User: The target is a tautomerase cis-CaaD-like domain-containing protein from Marinomonas.

Target sequence: MSLLAHETKHWPLMLAIAKGKPTMEQHVESLTHWDNWFADEKPIHVIRFFDDADSLHPPSGAGKVTKTWMSEGANNKFRTFIKHMMIVVPEDQYERMKNMSVTKVFGIPGGIFPSTDDAFEWLAQQPDTDAFDHDDAWRNGIQETIRAHLAEEQPK

Starting nanobody, numbered sequentially: QVQLVESGGGLVQPGGSLRLSCAASGFTFSSYYMTWVRQAPGKGPEWIAVIEPGGEADRTDSTKGRFTISRDNAKNTLYLQMTSLKPEDTALYYCAKDEIVGGLLFTDYRGPGTQVTVSS

Here is the predicted structure of the unmutated complex.
Amino acid sequence: MSLLAHETKHWPLMLAIAKGKPTMEQHVESLTHWDNWFADEKPIHVIRFFDDADSLHPPSGAGKVTKTWMSEGANNKFRTFIKHMMIVVPEDQYERMKNMSVTKVFGIPGGIFPSTDDAFEWLAQQPDTDAFDHDDAWRNGIQETIRAHLAEEQPK
Amino acid sequence: QVQLVESGGGLVQPGGSLRLSCAASGFTFSSYYMTWVRQAPGKGPEWIAVIEPGGEADRTDSTKGRFTISRDNAKNTLYLQMTSLKPEDTALYYCAKDEIVGGLLFTDYRGPGTQVTVSS
């Protein structure tokens, strides 16, 4: 069962949380969440959390939808409003992805990390992070939010 | 040392056909999404067609099915077959190597492009 969740309760830190390969419906829905995040025209920071290897891939045929969305304005909005993008990948994917430059790929400061703890350590050293406490309570709260979303996909 | 080199452009009459090629080197070509993009004078870039590593392709609606993207992974080459060309297709055409992370495609590298001019 696939999950693609979007969470704003830690604003200005936004969370995108993925497990399993998203459906086309989930992929299209996620683009509207990104549009909503940009609608306030205020700086944000983003963690994109990928729980498994399948979650790193779009649904088949998503290329047209994504390319259209990017060309219609989203590409510029990424560079304008996202101050940091932290991409957290499963450990078994990290070795192949660790040399990928988030700045080169997305045009914004960021990195690829094997854990949220590594992403938090990196973020604490970056400029423009005064909005965050950076302490254990803040970090644990975000990790619990991620964990809660991952648990929601249990069968009912 | 990623390189993308386009060729096959030129001057063509309306209704004509062209086949553009993009020779790739410096990366594992077969593992990446590849995109054709065009840019007409005074306009922003417009994606034309995208092809997945596995060969599934999509194209923009604006060309009304007249352009077909394909790839030959054995030759590290991307193609754009253009038919029924119109004056509004006049543009610089370039190929792009796209990175994909979580369903978001961003251009990692683009070639210098090849000019296509359609005039009567």

Advisor: All structures and binding outcomes here are computed predictions, not measurements.

User: If the binder takes G102→Q, what do you anticipate for binding?

Advisor: A large predicted decline. This CDR3 glycine hydrogen-bonds backbone to backbone with target L56, and the glutamine variant has no reliable pose. The loop may have little room for a side chain here.

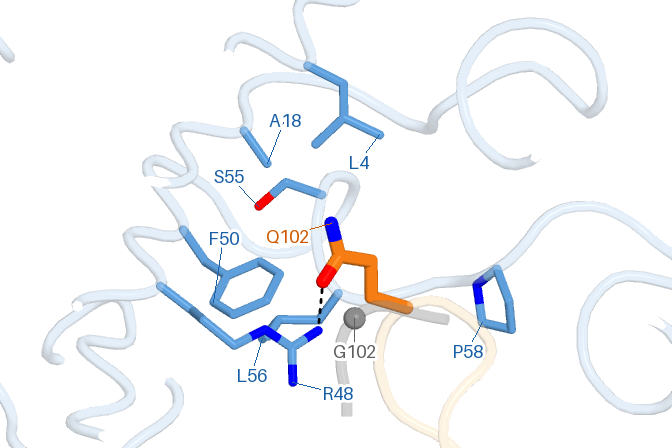
G102→Q near target R48, F50 and L56, with the old residue gray, the new one orange and target residues blue. Each close-up shows one of several predicted models, with close polar atoms joined by dashes; only those that persist from model to model count as bonds in the text.

User: Were the binder to carry F106→R, how would it fare?

Advisor: Likely on par with the start, which remains the current lead. The CDR3 phenylalanine rests against target M70, F78, V105 and F106. Arginine loses target F78 but hydrogen-bonds to target N75 and the target's F106 backbone, perhaps an even trade.

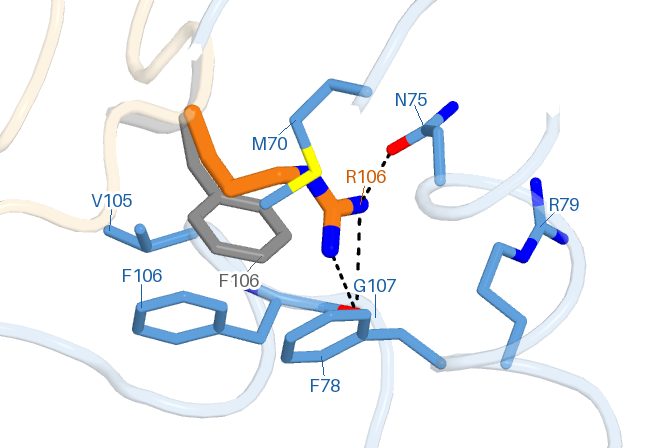
Binder F106→R among target M70, N75, F78, V105 and F106.

User: Rank V101→Y against the current lead: which binds more strongly?

Advisor: The lead is predicted to. Its CDR3 valine nestles against target F50, I87 and M97, with a backbone hydrogen bond to target R48. The tyrosine variant cannot be placed with confidence, possibly because the ring crowds this hydrophobic patch.

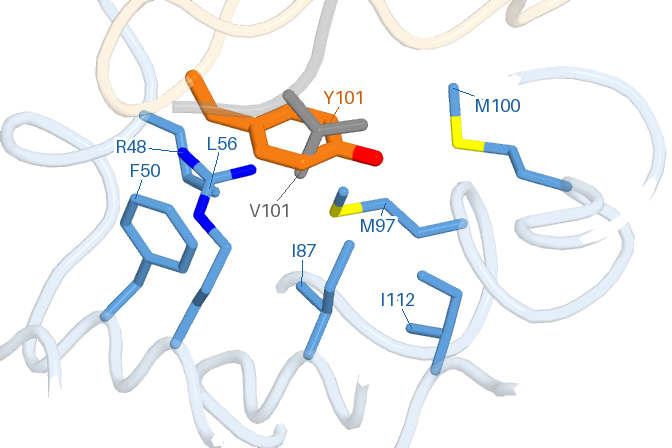
V101→Y near target R48, F50, I87 and M97.

User: What would you expect from F106→I in the binder?

Advisor: A decline in modelled binding. The pose becomes uncertain, so phenylalanine's hydrophobic contacts have no clear replacement. Since flexible arginine is tolerated, isoleucine's branching near the backbone may be the difficulty.

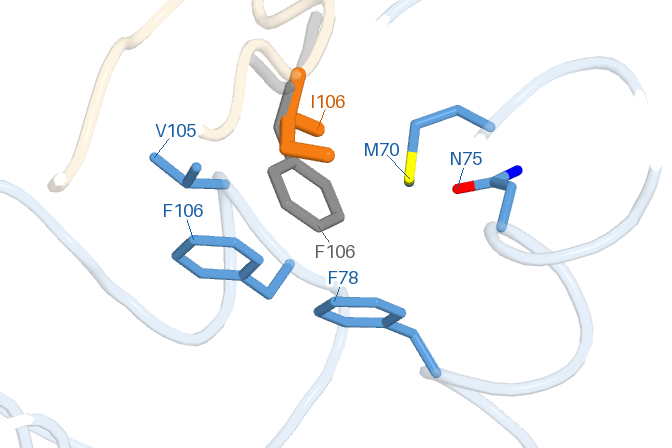
Binder F106→I beside target M70, F78, V105 and F106.

User: How would the binder fare with E56→Y?

Advisor: Likely better, and it becomes the current lead. The CDR2 glutamate hydrogen-bonds to target S60, whereas tyrosine lies against target S60 and G61. Binder R59 also gains a backbone hydrogen bond to target K64. A flat ring plausibly suits this loop, whose small residues leave the backbone accessible.

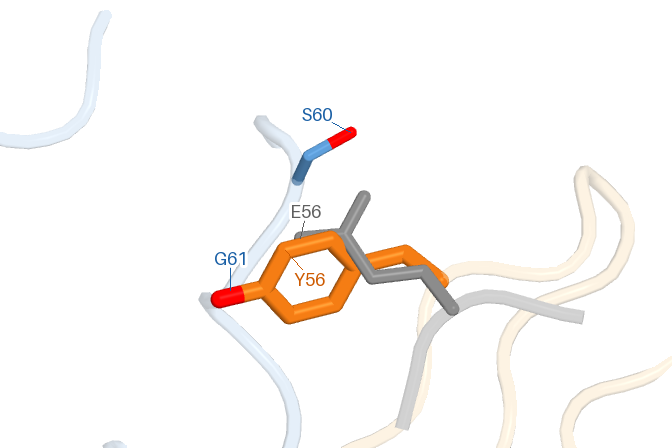
E56→Y beside target S60 and G61.

User: Which binds more strongly, D108→I or the current lead?

Advisor: The lead, by prediction. The CDR3 aspartate only grazes target K104 and V105. Isoleucine settles against the latter, but binder V101 loses target M100. Removing a negative charge near a lysine may also cost something.

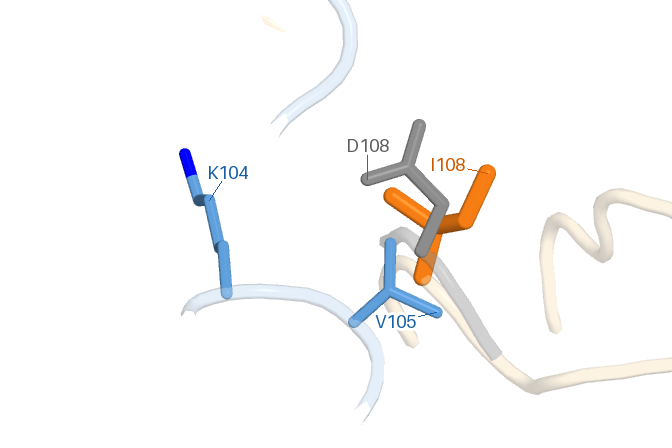
D108→I near target K104 and V105.

User: What do you anticipate from V101→I + F106→G in the binder?

Advisor: A large predicted improvement, so both edits join Y56 in the current lead. Isoleucine keeps valine's backbone bond to target R48 and its contacts with target I87 and M100, while exchanging target F50 and M97 for V102, V105 and F106. Glycine gives up the ring's packing and just brushes target V105.

Nearby, the backbone bond of binder G102 switches from target L56 to R48, binder G103 loses its bond to target T66, and binder V50 meets target K67. Removing the ring may let CDR3 resettle with isoleucine on the hydrophobic patch, but neither edit can be credited alone.

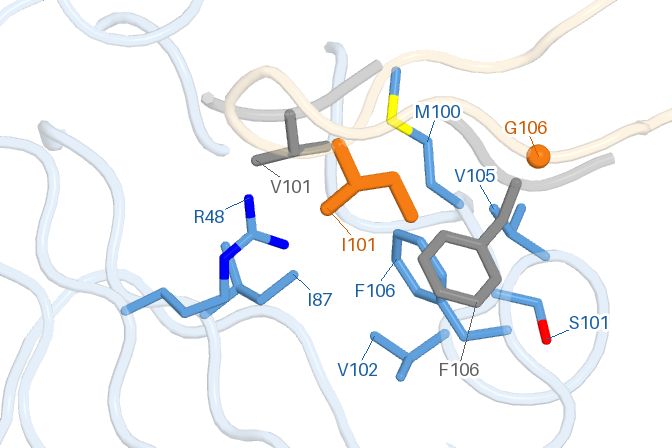
Binder V101→I + F106→G among target R48, I87, M100, V102, V105 and F106.

User: Were the binder to carry Y56→W, how would it compare?

Advisor: Likely worse than the current lead, where tyrosine now rests on target G61. Tryptophan covers target S60 too, but binder E52 loses its hydrogen bond to that serine. The larger ring may disturb its polar neighbour.

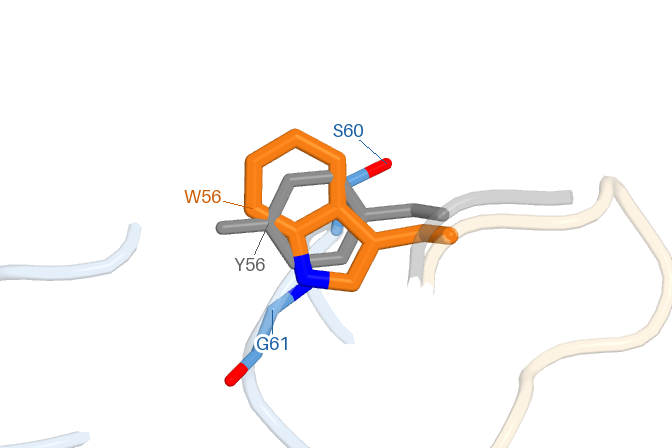
Y56→W beside target S60 and G61.

User: How does D98→Y + I101→T rank against the current lead?

Advisor: The lead is predicted to bind far more strongly. Its D98 forms a salt bridge with target K67 and its I101 sits on the hydrophobic patch, while the variant has no dependable pose. Either the lost charge or the smaller, more polar threonine could be responsible, or both.

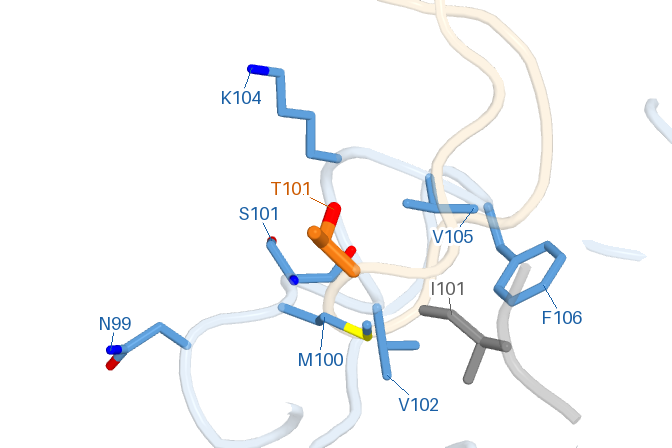
I101→T, overlaid on the earlier design's pose, near target M100, V102, V105 and F106.

User: What would Y33→I + V50→I do to binding?

Advisor: A decline is expected. In CDR1, tyrosine lightly touches target P58, P59 and G63, while isoleucine makes no lasting contact. In CDR2, position 50 shifts from target K67 to G63 and K64.

Binder T35 loses target K67 and binder E52 loses its bond to target S60. New hydrogen bonds from binder E52 and G103, to target G63 and T66 respectively, apparently fail to compensate. The edits' separate effects are unknown.

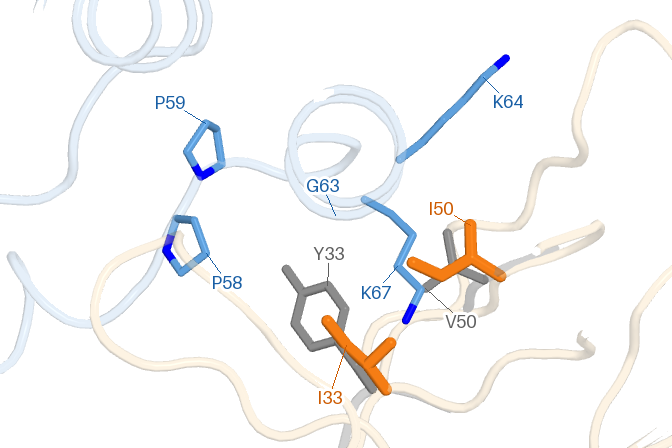
Y33→I + V50→I near target P58, P59, G63, K64 and K67.

User: How would the binder fare carrying Y56→A?

Advisor: Likely worse than the current lead. Tyrosine's contact with target G61 disappears, and alanine finds no steady partner. Binder E52 and R59 lose their bonds to target S60 and K64, and binder L105 leaves target G63. Tyrosine seems well sized to support the surrounding contacts.

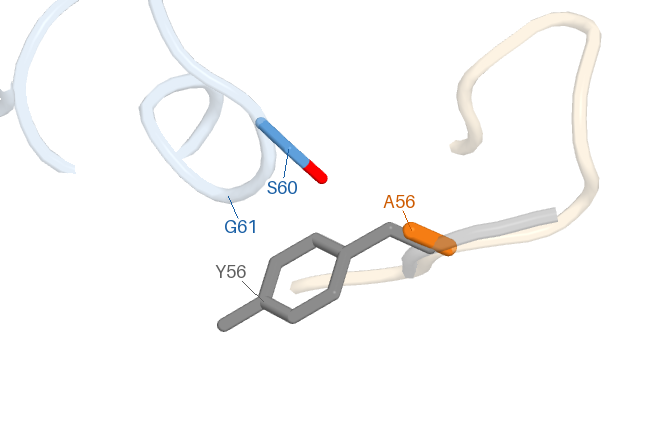
Y56→A beside target S60 and G61.

User: Rank E52→L + I101→M against the current lead.

Advisor: The lead's computed binding is much stronger. Its E52 hydrogen-bonds to target S60 and the G61 backbone, which a leucine side chain cannot do. Flexible methionine may also fit the hydrophobic patch less snugly than isoleucine. The variant's pose is unresolved, and neither edit can be singled out.

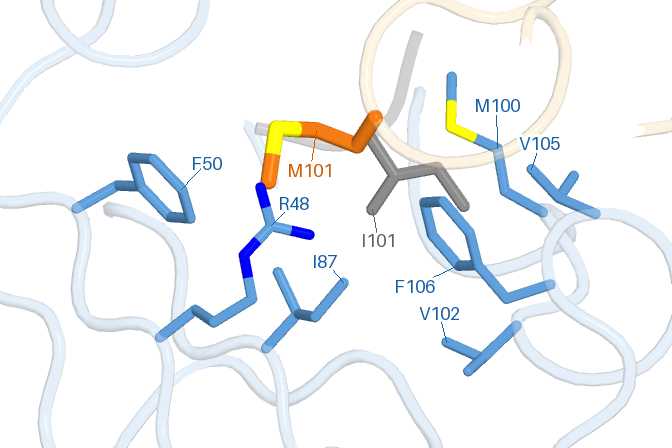
I101→M, overlaid on the earlier design's pose, near target R48, I87, M100 and F106.

User: What outcome would you anticipate for T35→W + D108→A?

Advisor: A predicted decline. In CDR1, tryptophan leans on target G63 and K67 but lacks threonine's hydrogen bond to that lysine. In the current lead, D108 holds target K104 through a salt bridge and a backbone hydrogen bond, and alanine keeps neither.

Binder Y33 and E52 gain contacts around target G61 and G63, but binder V50 and I101 lose target K67 and V102, and the bond to target S60 goes. Weaker pairing with both lysines is a plausible cause, though this trial isolates neither edit.

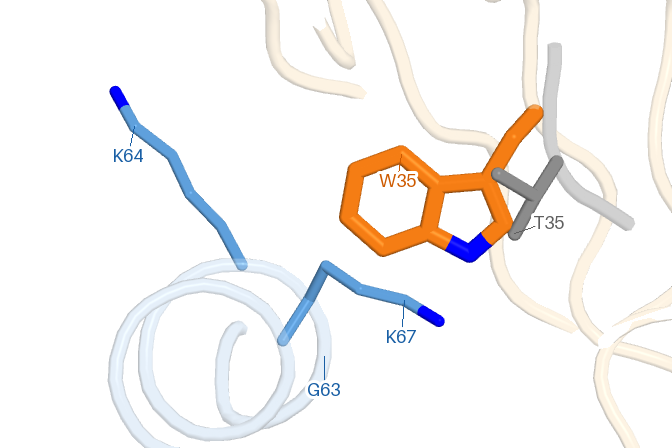
T35→W near target G63, K64 and K67.

User: Were the binder to carry V50→D + G102→F, how would it fare?

Advisor: Likely far worse than the current lead. There, V50 touches target K67 and G102 bonds to target R48 through its backbone, but the variant has no trustworthy placement. A partly buried charge or added bulk in CDR3 could explain this.

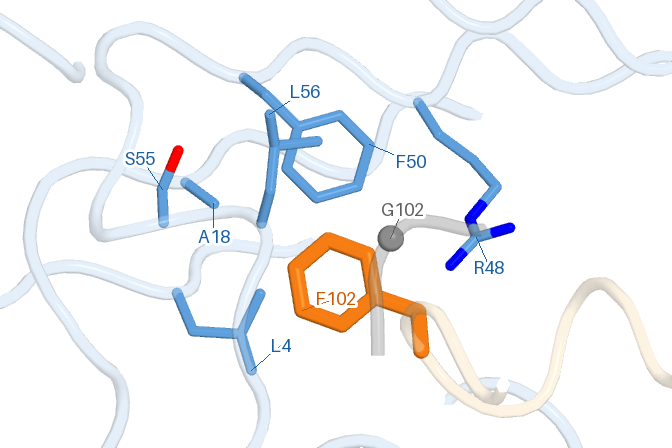
G102→F, overlaid on the earlier design's pose, near target R48, F50 and L56.

User: Which binds more strongly, G102→F alone or the current lead?

Advisor: The lead, by a wide predicted margin. Phenylalanine keeps the backbone bond and adds packing against target R48, F50, L56, I87 and M97. Yet binder T35 loses its hydrogen bond to target K67, binder I101 leaves target V102, and binder D108 loses its salt bridge to target K104. Together with the glutamine result, this suggests that bulk here displaces the binder from other contacts.

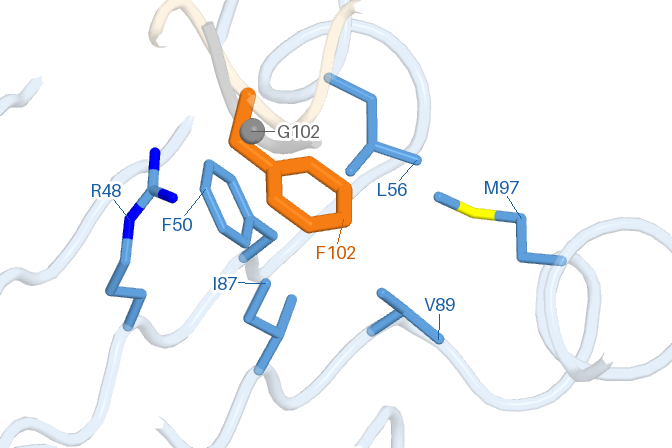
G102→F among target R48, F50, L56, I87 and M97.

User: What would you expect from T35→E?

Advisor: A decline in predicted binding. Glutamate stays against target K67 and replaces threonine's hydrogen bond with a salt bridge, but binder V50 loses that lysine and binder L105 loses target G63. The longer side chain may gain its charge pair at the expense of nearby packing.

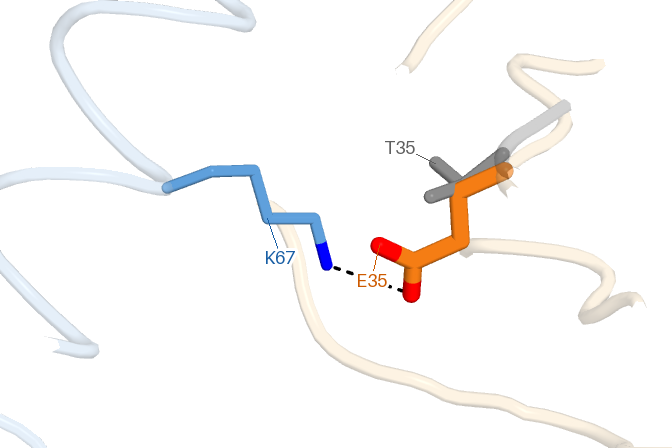
T35→E beside target K67.

User: Which design ranks best overall?

Advisor: The one carrying E56→Y + V101→I + F106→G. It is predicted to bind far better than the start, with a confidently modelled interface.

Its sequence: QVQLVESGGGLVQPGGSLRLSCAASGFTFSSYYMTWVRQAPGKGPEWIAVIEPGGYADRTDSTKGRFTISRDNAKNTLYLQMTSLKPEDTALYYCAKDEIIGGLLGTDYRGPGTQVTVSS

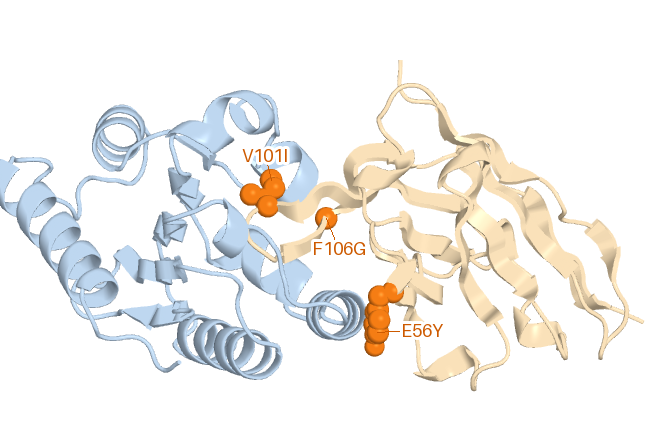
The whole final complex, with the target pale blue, the binder pale orange and side chains that differ from the start as orange spheres.

User: What does this target want from a binder?

Advisor: The predictions favor a hydrophobic CDR3, with binder I101 against target I87, M100, V102, V105 and F106, and binder L104, never varied, against target W34, R48, F78 and F106. They favor isoleucine at binder position 101 paired with glycine at 106, and glycine at 102, whose backbone bonds to target R48.

On the target's S60 and G61 loop, they favor binder E52 for hydrogen bonds and Y56 for a moderately sized ring. The target's lysines take short polar or acidic partners: binder T35 and D98 for K67, binder D61 for K64, and binder D108 for K104. Binder W47 lies against target K64 and K67.

In the binder, the predictions argue against bulk at 102, tyrosine at 101, isoleucine at 106 or 108, alanine or tryptophan at 56, and glutamate at 35. They also caution against adding a contact or salt bridge that costs the interactions around it.